# Fitting a nanobody to a Brevundimonas thioesterase domain

How does a binder grip an exposed strand lying beside a helix? The strand offers backbone groups that need precisely aligned hydrogen-bond partners, while the surrounding side chains mix greasy surface with polar and charged groups. That is the problem at this site on a thioesterase domain-containing protein from Brevundimonas, and the binder is a 123-residue nanobody. All structures and binding changes here are computed predictions, unconfirmed by measurement.

Target sequence: MTTAFSHPLRVRWAEVDAQGVVFNPNYFLYADVAATEFLRALGVVQTSTPDLLESYVVDARASFRAPARFDDLLDIGVRVDRIGRSSYALRIDVMRDGAVLVEVWLTYVRAVDGASIPLSETFRLALAATTSAGESSEDGKP

Starting nanobody: DVQLVESGGGLVQPGGSLRLSCAASGRTFSINSDGWFRQAPGKEREFIGAINWSNSSKMYALSEYGRFTISRDNSKNTLYLQMNSLRPEDTAVYYCAASRAMIPTRPDQADYWGQGTLVTVSS

Numbering runs sequentially along each chain, without an antibody scheme. At the start, the binder's CDR2 loop and adjoining framework lie along the target's N-terminal strand, with binder Lys58, Tyr60 and Leu62 making backbone hydrogen bonds to target Ser6, Ala4 and Thr2. CDR3 reaches the helix at target Ala41. Each round is compared with the baseline, the best design so far.

## Round 1: Met59 to Tyr

Binder Met59, in CDR2, rests on target Thr3 and Phe5. How does predicted binding shift, if at all, with Tyr here?

Result: It shifts sharply downward, and Met59 stays. The model finds no reliable placement for the binder, perhaps because a rigid ring cannot fit where flexible methionine does.

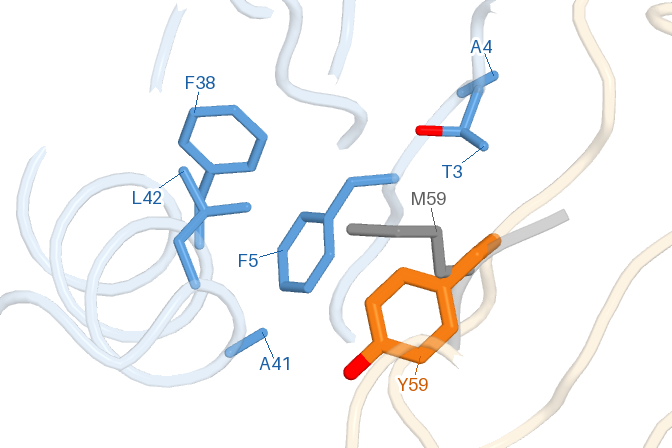
Met59 to Tyr near target Thr3 and Phe5, with the old side chain gray, the new one orange and target residues blue. Each close-up shows one of several predicted models, with close polar atoms joined by dashes; only those that persist from model to model count as bonds in the text.

## Round 2: Asn55 to Trp and Ser57 to Leu

In CDR2, Asn55 touches target His7 and Glu37, hydrogen bonding to the latter. Binder Ser57 lies against target Phe5 and hydrogen bonds to His7. Could Trp55 with Leu57 boost predicted affinity?

Result: No, the pair likely reduces binding greatly and is dropped. No dependable complex emerges. Both substitutions trade a small polar group for bulk, so either could be responsible.

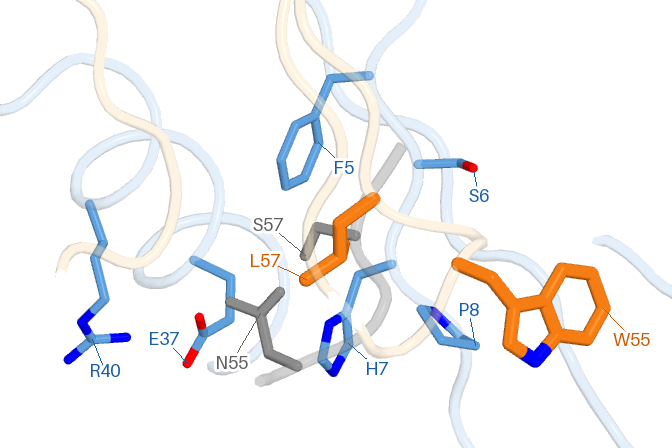
Asn55 to Trp and Ser57 to Leu, with target Phe5, His7 and Glu37.

## Round 3: Ser57 to Tyr

Now binder Ser57, the partner of target Phe5 and His7, changes alone. Does Tyr, which also carries a hydroxyl, favour or disfavour binding?

Result: It strongly disfavours predicted binding, and Ser57 remains. The binder's position becomes uncertain. Tyrosine holds its hydroxyl much farther from the backbone, probably too far to replace serine's.

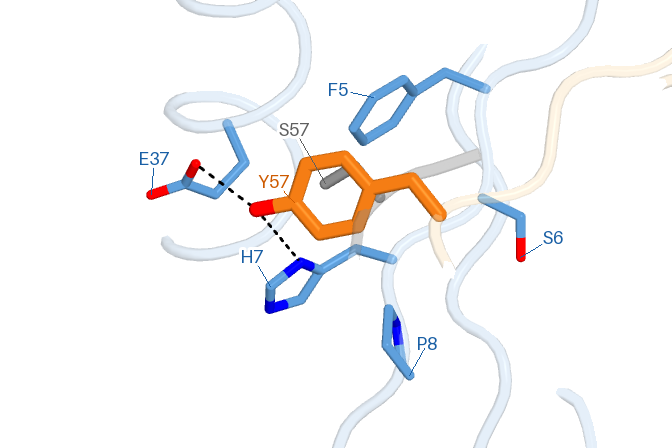
Ser57 to Tyr, with target Phe5 and His7.

## Round 4: Asn55 to Ser

Binder Asn55 leans on target His7 and hydrogen bonds to Glu37. What is the expected outcome of shortening it to Ser?

Result: Probably improved binding, so Ser55 enters the baseline. It only grazes target His7, Pro8 and Glu37, and the hydrogen bond is gone. That bond may not have repaid the cost of fitting asparagine in and stripping its water away.

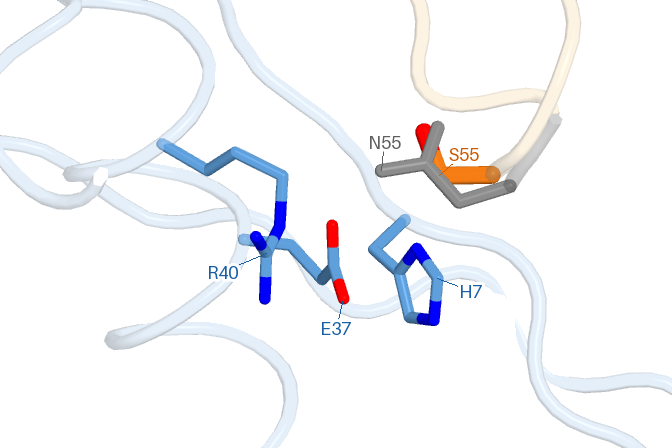
Asn55 to Ser, with target His7, Glu37 and Arg40.

## Round 5: Ser57 to Gly

Glycine removes the side chain with which binder Ser57 meets target Phe5 and His7. Which way, if any, does modelled binding move?

Result: It moves far downward, and the baseline stands. No trustworthy pose is found. Since both enlarging and removing this side chain fare badly, serine's compact hydroxyl probably matters, though glycine may also loosen the backbone.

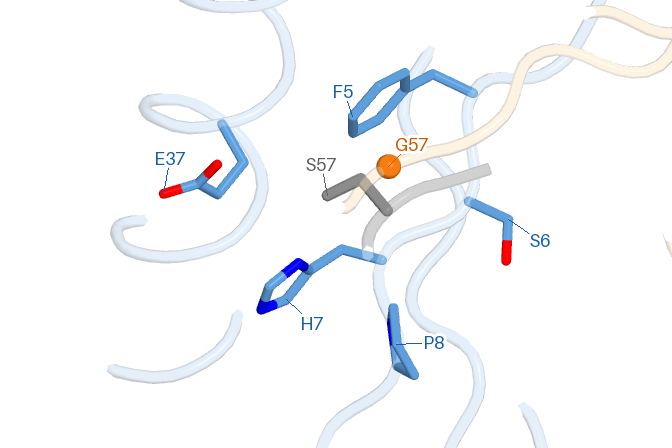
Ser57 to Gly, with target Phe5 and His7.

## Round 6: Thr105 to Lys

Binder Thr105, in CDR3, just brushes target Met1. Could the longer Lys boost predicted affinity?

Result: No, binding likely stays about level, so Thr105 is retained. Lys105 does settle against target Met1, but contact with a chain end, which is often mobile, may be worth little.

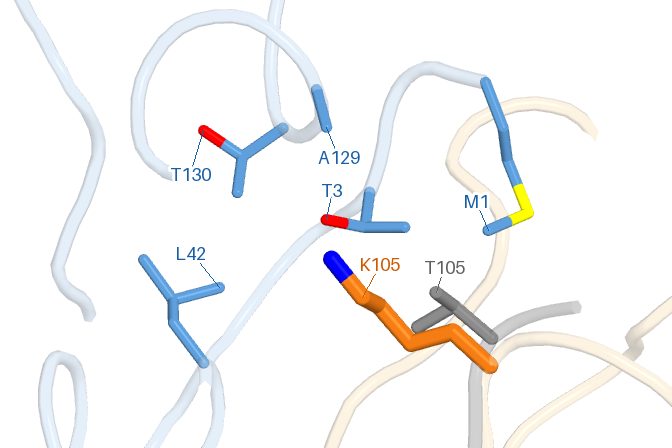
Thr105 to Lys, with target Met1, Leu42 and Ala129.

## Round 7: Ser56 to Leu and Met59 to Ser

In CDR2, Ser56 sits against target Pro8, while binder Met59 covers target Thr3 and Phe5. Do Leu56 and Ser59 together favour or disfavour binding?

Result: They disfavour predicted binding, and neither is kept. Leu56 still meets Pro8, and binder Phe47 gains contact with Thr3, but Ser59 hardly reaches the target strand. Lost hydrophobic cover is a plausible cause, although the two effects cannot be separated.

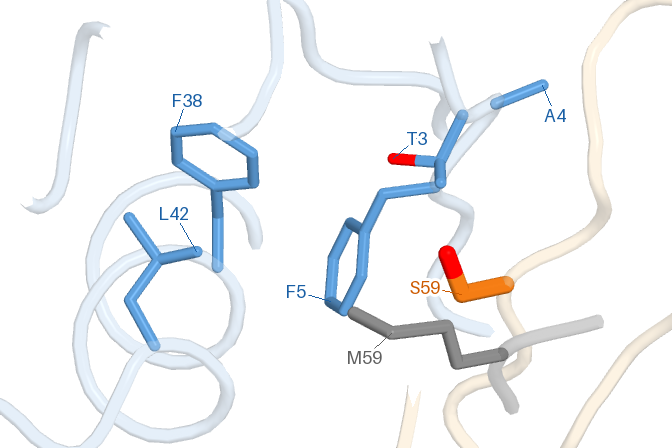
Met59 to Ser, with target Thr3, Ala4 and Phe5.

## Round 8: Ile103 to Phe

Binder Ile103, in CDR3, rests on target Ala41. What binding outcome is expected from Phe?

Result: Probably unchanged binding, and Ile103 stays. Phe103 reaches target Phe5 as well as Ala41, but binder Met59 loses its own contact with Phe5. The ring seems to exchange one contact for another.

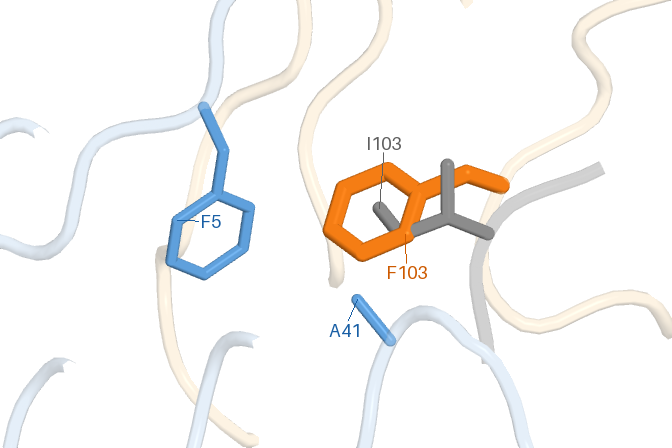
Ile103 to Phe, with target Phe5 and Ala41.

## Round 9: Lys58 to Trp

Binder Lys58, in CDR2, pairs with target Ser6 backbone to backbone. How does predicted binding shift, if at all, with Trp?

Result: It shifts downward, so Lys58 remains. Trp58 keeps the hydrogen bond and spreads over target Ala4, Phe5 and Ser6, while binder Leu62 picks up target Thr3. These added contacts do not explain the decline.

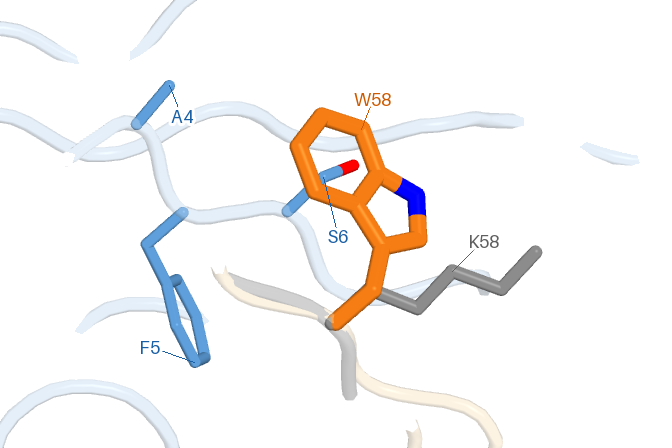
Lys58 to Trp, with target Ala4, Phe5 and Ser6.

## Round 10: Met59 to Leu and Ile103 to Leu

Binder Met59 touches target Thr3 and Phe5, and binder Ile103 touches target Ala41. Could leucine at both positions boost predicted affinity?

Result: No, it likely reduces binding, and the baseline holds. Those contacts persist, and Leu103 adds Phe5. Side-chain shape may matter beyond greasiness, but neither substitution can be singled out.

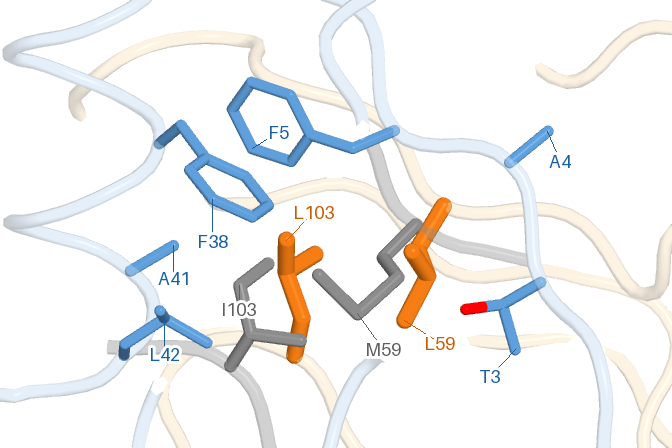
Met59 to Leu and Ile103 to Leu, with target Thr3, Phe5 and Ala41.

## Round 11: Ser56 to Thr

Binder Ser56 lies against target Pro8. Does threonine's extra methyl group favour or disfavour binding?

Result: It disfavours computed binding, and Ser56 stays. Thr56 makes only glancing contact with Pro8, which suggests that a branch next to the backbone hinders close approach.

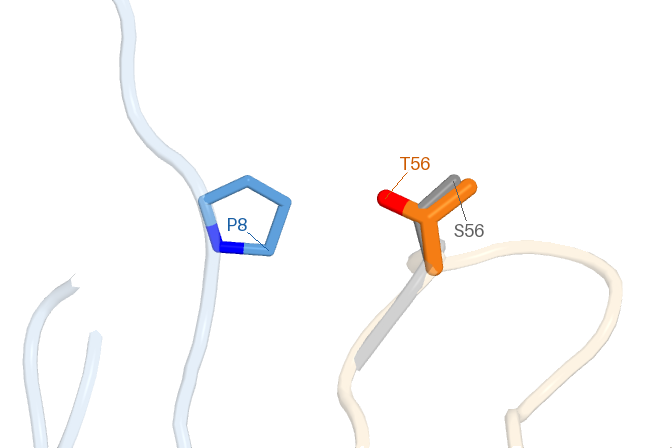
Ser56 to Thr, with target Pro8.

## Round 12: Ile31 to Thr and Asn32 to Asp

Neither Ile31 nor Asn32, in the binder's CDR1, has lasting contact with the target. What is the expected outcome of Thr31 with Asp32?

Result: Probably improved binding, and both join the baseline. Neither engages the target, but in CDR3, Met102 now rests on target Leu42 and binder Ile103 gains a backbone hydrogen bond with target Ala41. One or both substitutions may help position that loop.

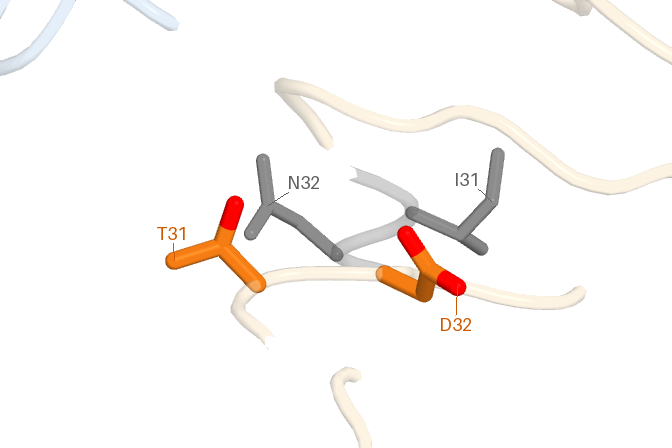
Ile31 to Thr and Asn32 to Asp, with the old binder overlaid on the new pose and no target residue close enough to draw.

## Round 13: Ser57 to Gly and Met59 to Ile

Binder Ser57 and Met59 share target Phe5, and also meet His7 and Thr3, respectively. How does predicted binding respond to Gly57 with Ile59?

Result: It falls steeply, and both are discarded. The complex cannot be modelled with confidence. Gly57 alone does the same in round 5, so this says little about Ile59.

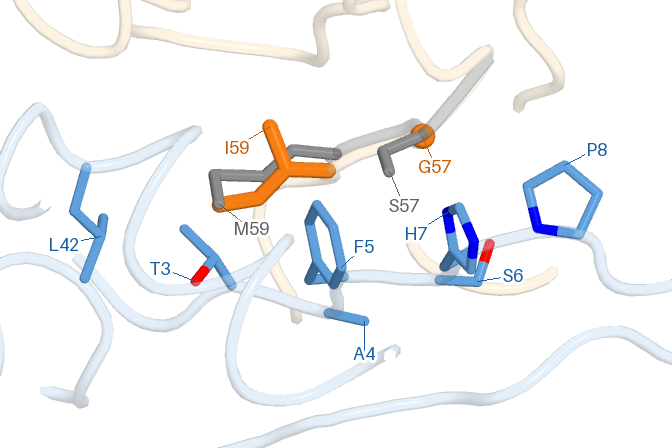
Ser57 to Gly and Met59 to Ile, with target Thr3, Phe5 and His7.

## Round 14: Ala101 to Gln

In the current baseline, the backbone of CDR3 residue Ala101 hydrogen bonds to target Gln46. Could Gln at 101 boost predicted affinity?

Result: Yes, it likely boosts binding, and Gln101 is carried forward. It makes the same backbone hydrogen bond, so the contacts leave the gain unexplained.

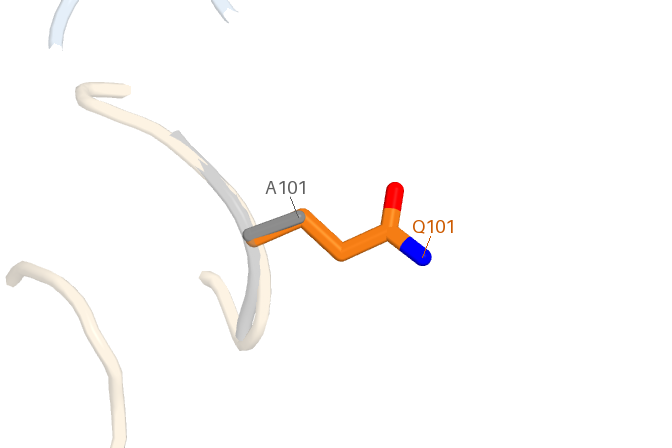
Ala101 to Gln, with no target residue close enough to draw.

## Round 15: Ser56 to Val and Met102 to Asp

Binder Ser56 meets target Pro8, and binder Met102 lies over target Leu42 and Gly43. Do Val56 and Asp102 favour or disfavour binding?

Result: They heavily disfavour predicted binding and are dropped. No credible bound arrangement appears. Valine branches as threonine does, and aspartate would bring charge to a nonpolar patch, so both may contribute.

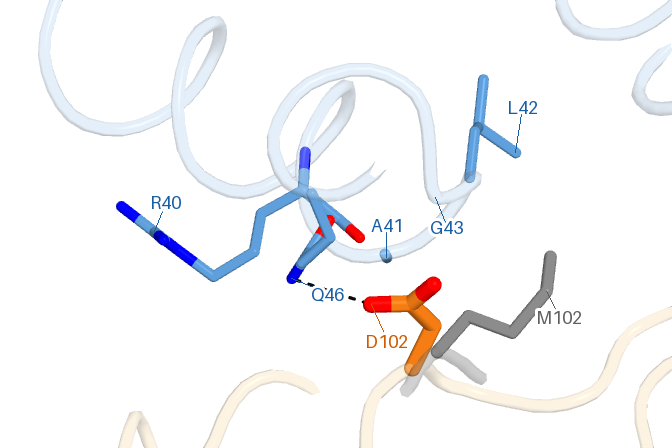
Met102 to Asp, with target Leu42 and Gly43.

## Round 16: Asp34 to Met

Binder Asp34, in CDR1, makes no persistent target contact. What is the expected outcome of replacing its charge with nonpolar Met?

Result: Probably improved binding, and Met34 enters the baseline. It has no consistent target partner either. It might stabilise the nanobody's own loops, but the interface contacts offer no explanation.

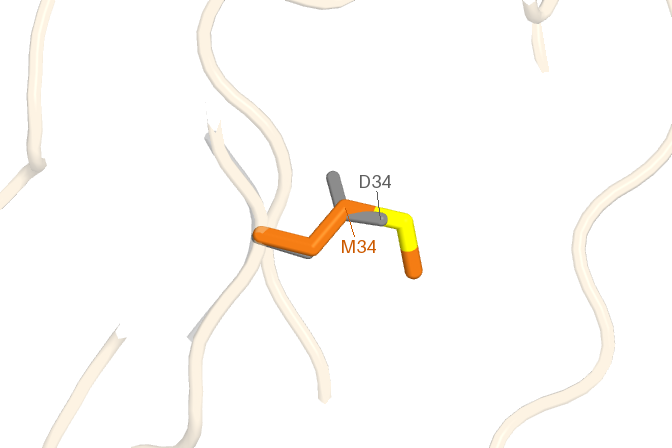
Asp34 to Met, with no target residue near enough to show.

## Round 17: Thr105 to Trp

Binder Thr105 still only skims target Met1. How does predicted binding shift, if at all, with Trp?

Result: It shifts downward, and Thr105 stays. Trp105 presses against target Leu42 and Ala129. As with lysine, extra contact brings no gain, and the bulkier ring may disturb the fit of CDR3.

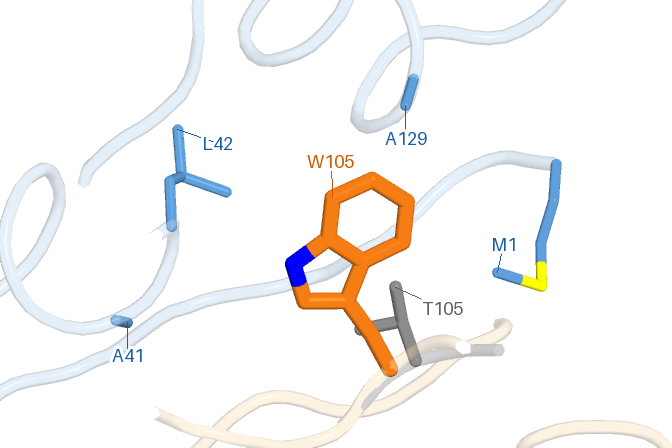
Thr105 to Trp, with target Met1, Leu42 and Ala129.

## The final design and what the predictions favour

The best design is the baseline from round 16, predicted to bind far better than the start. It carries Ile31 to Thr, Asn32 to Asp, Asp34 to Met, Asn55 to Ser and Ala101 to Gln, and its interface is modelled with confidence.

Final nanobody: DVQLVESGGGLVQPGGSLRLSCAASGRTFSTDSMGWFRQAPGKEREFIGAINWSSSSKMYALSEYGRFTISRDNSKNTLYLQMNSLRPEDTAVYYCAASRQMIPTRPDQADYWGQGTLVTVSS

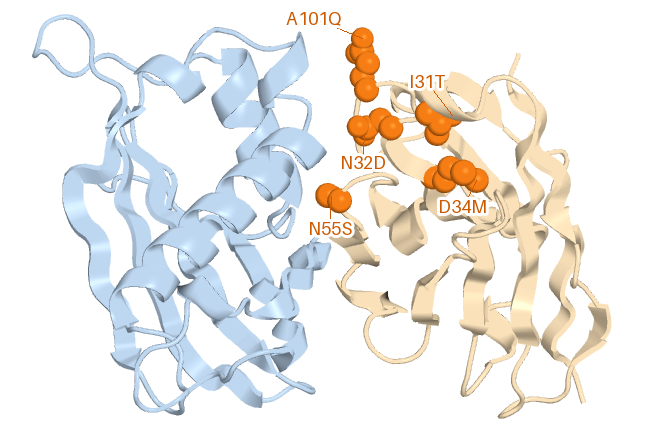
The whole final complex, with the target pale blue, the binder pale orange and side chains that differ from the start as orange spheres.

The predictions favour a binder that pairs with the target strand through the backbones of Lys58, Tyr60 and Leu62. Aromatic framework residues flank this pairing, Phe47 on target Met1 and Thr3, and Tyr65 on target Ala4. In CDR2, the preference is for small serines at 55, 56 and 57, with Ser57 hydrogen bonding to target His7, and for flexible Met59 over target Thr3 and Phe5.

At the helix, the favoured design sets hydrophobic Met102 and Ile103 against target Leu42 and Ala41, with Phe tolerated at 103. Positions with no steady contact in the final complex also count: the predictions prefer the binder's Thr31 and Asp32 as a pair, Met34 and Gln101.

They argue against Gly or Tyr at binder position 57, Tyr at 59, branching at 56 and possibly charge at 102. They also disfavour Trp at 58 or 105, where touching more of the target comes with weaker predicted binding.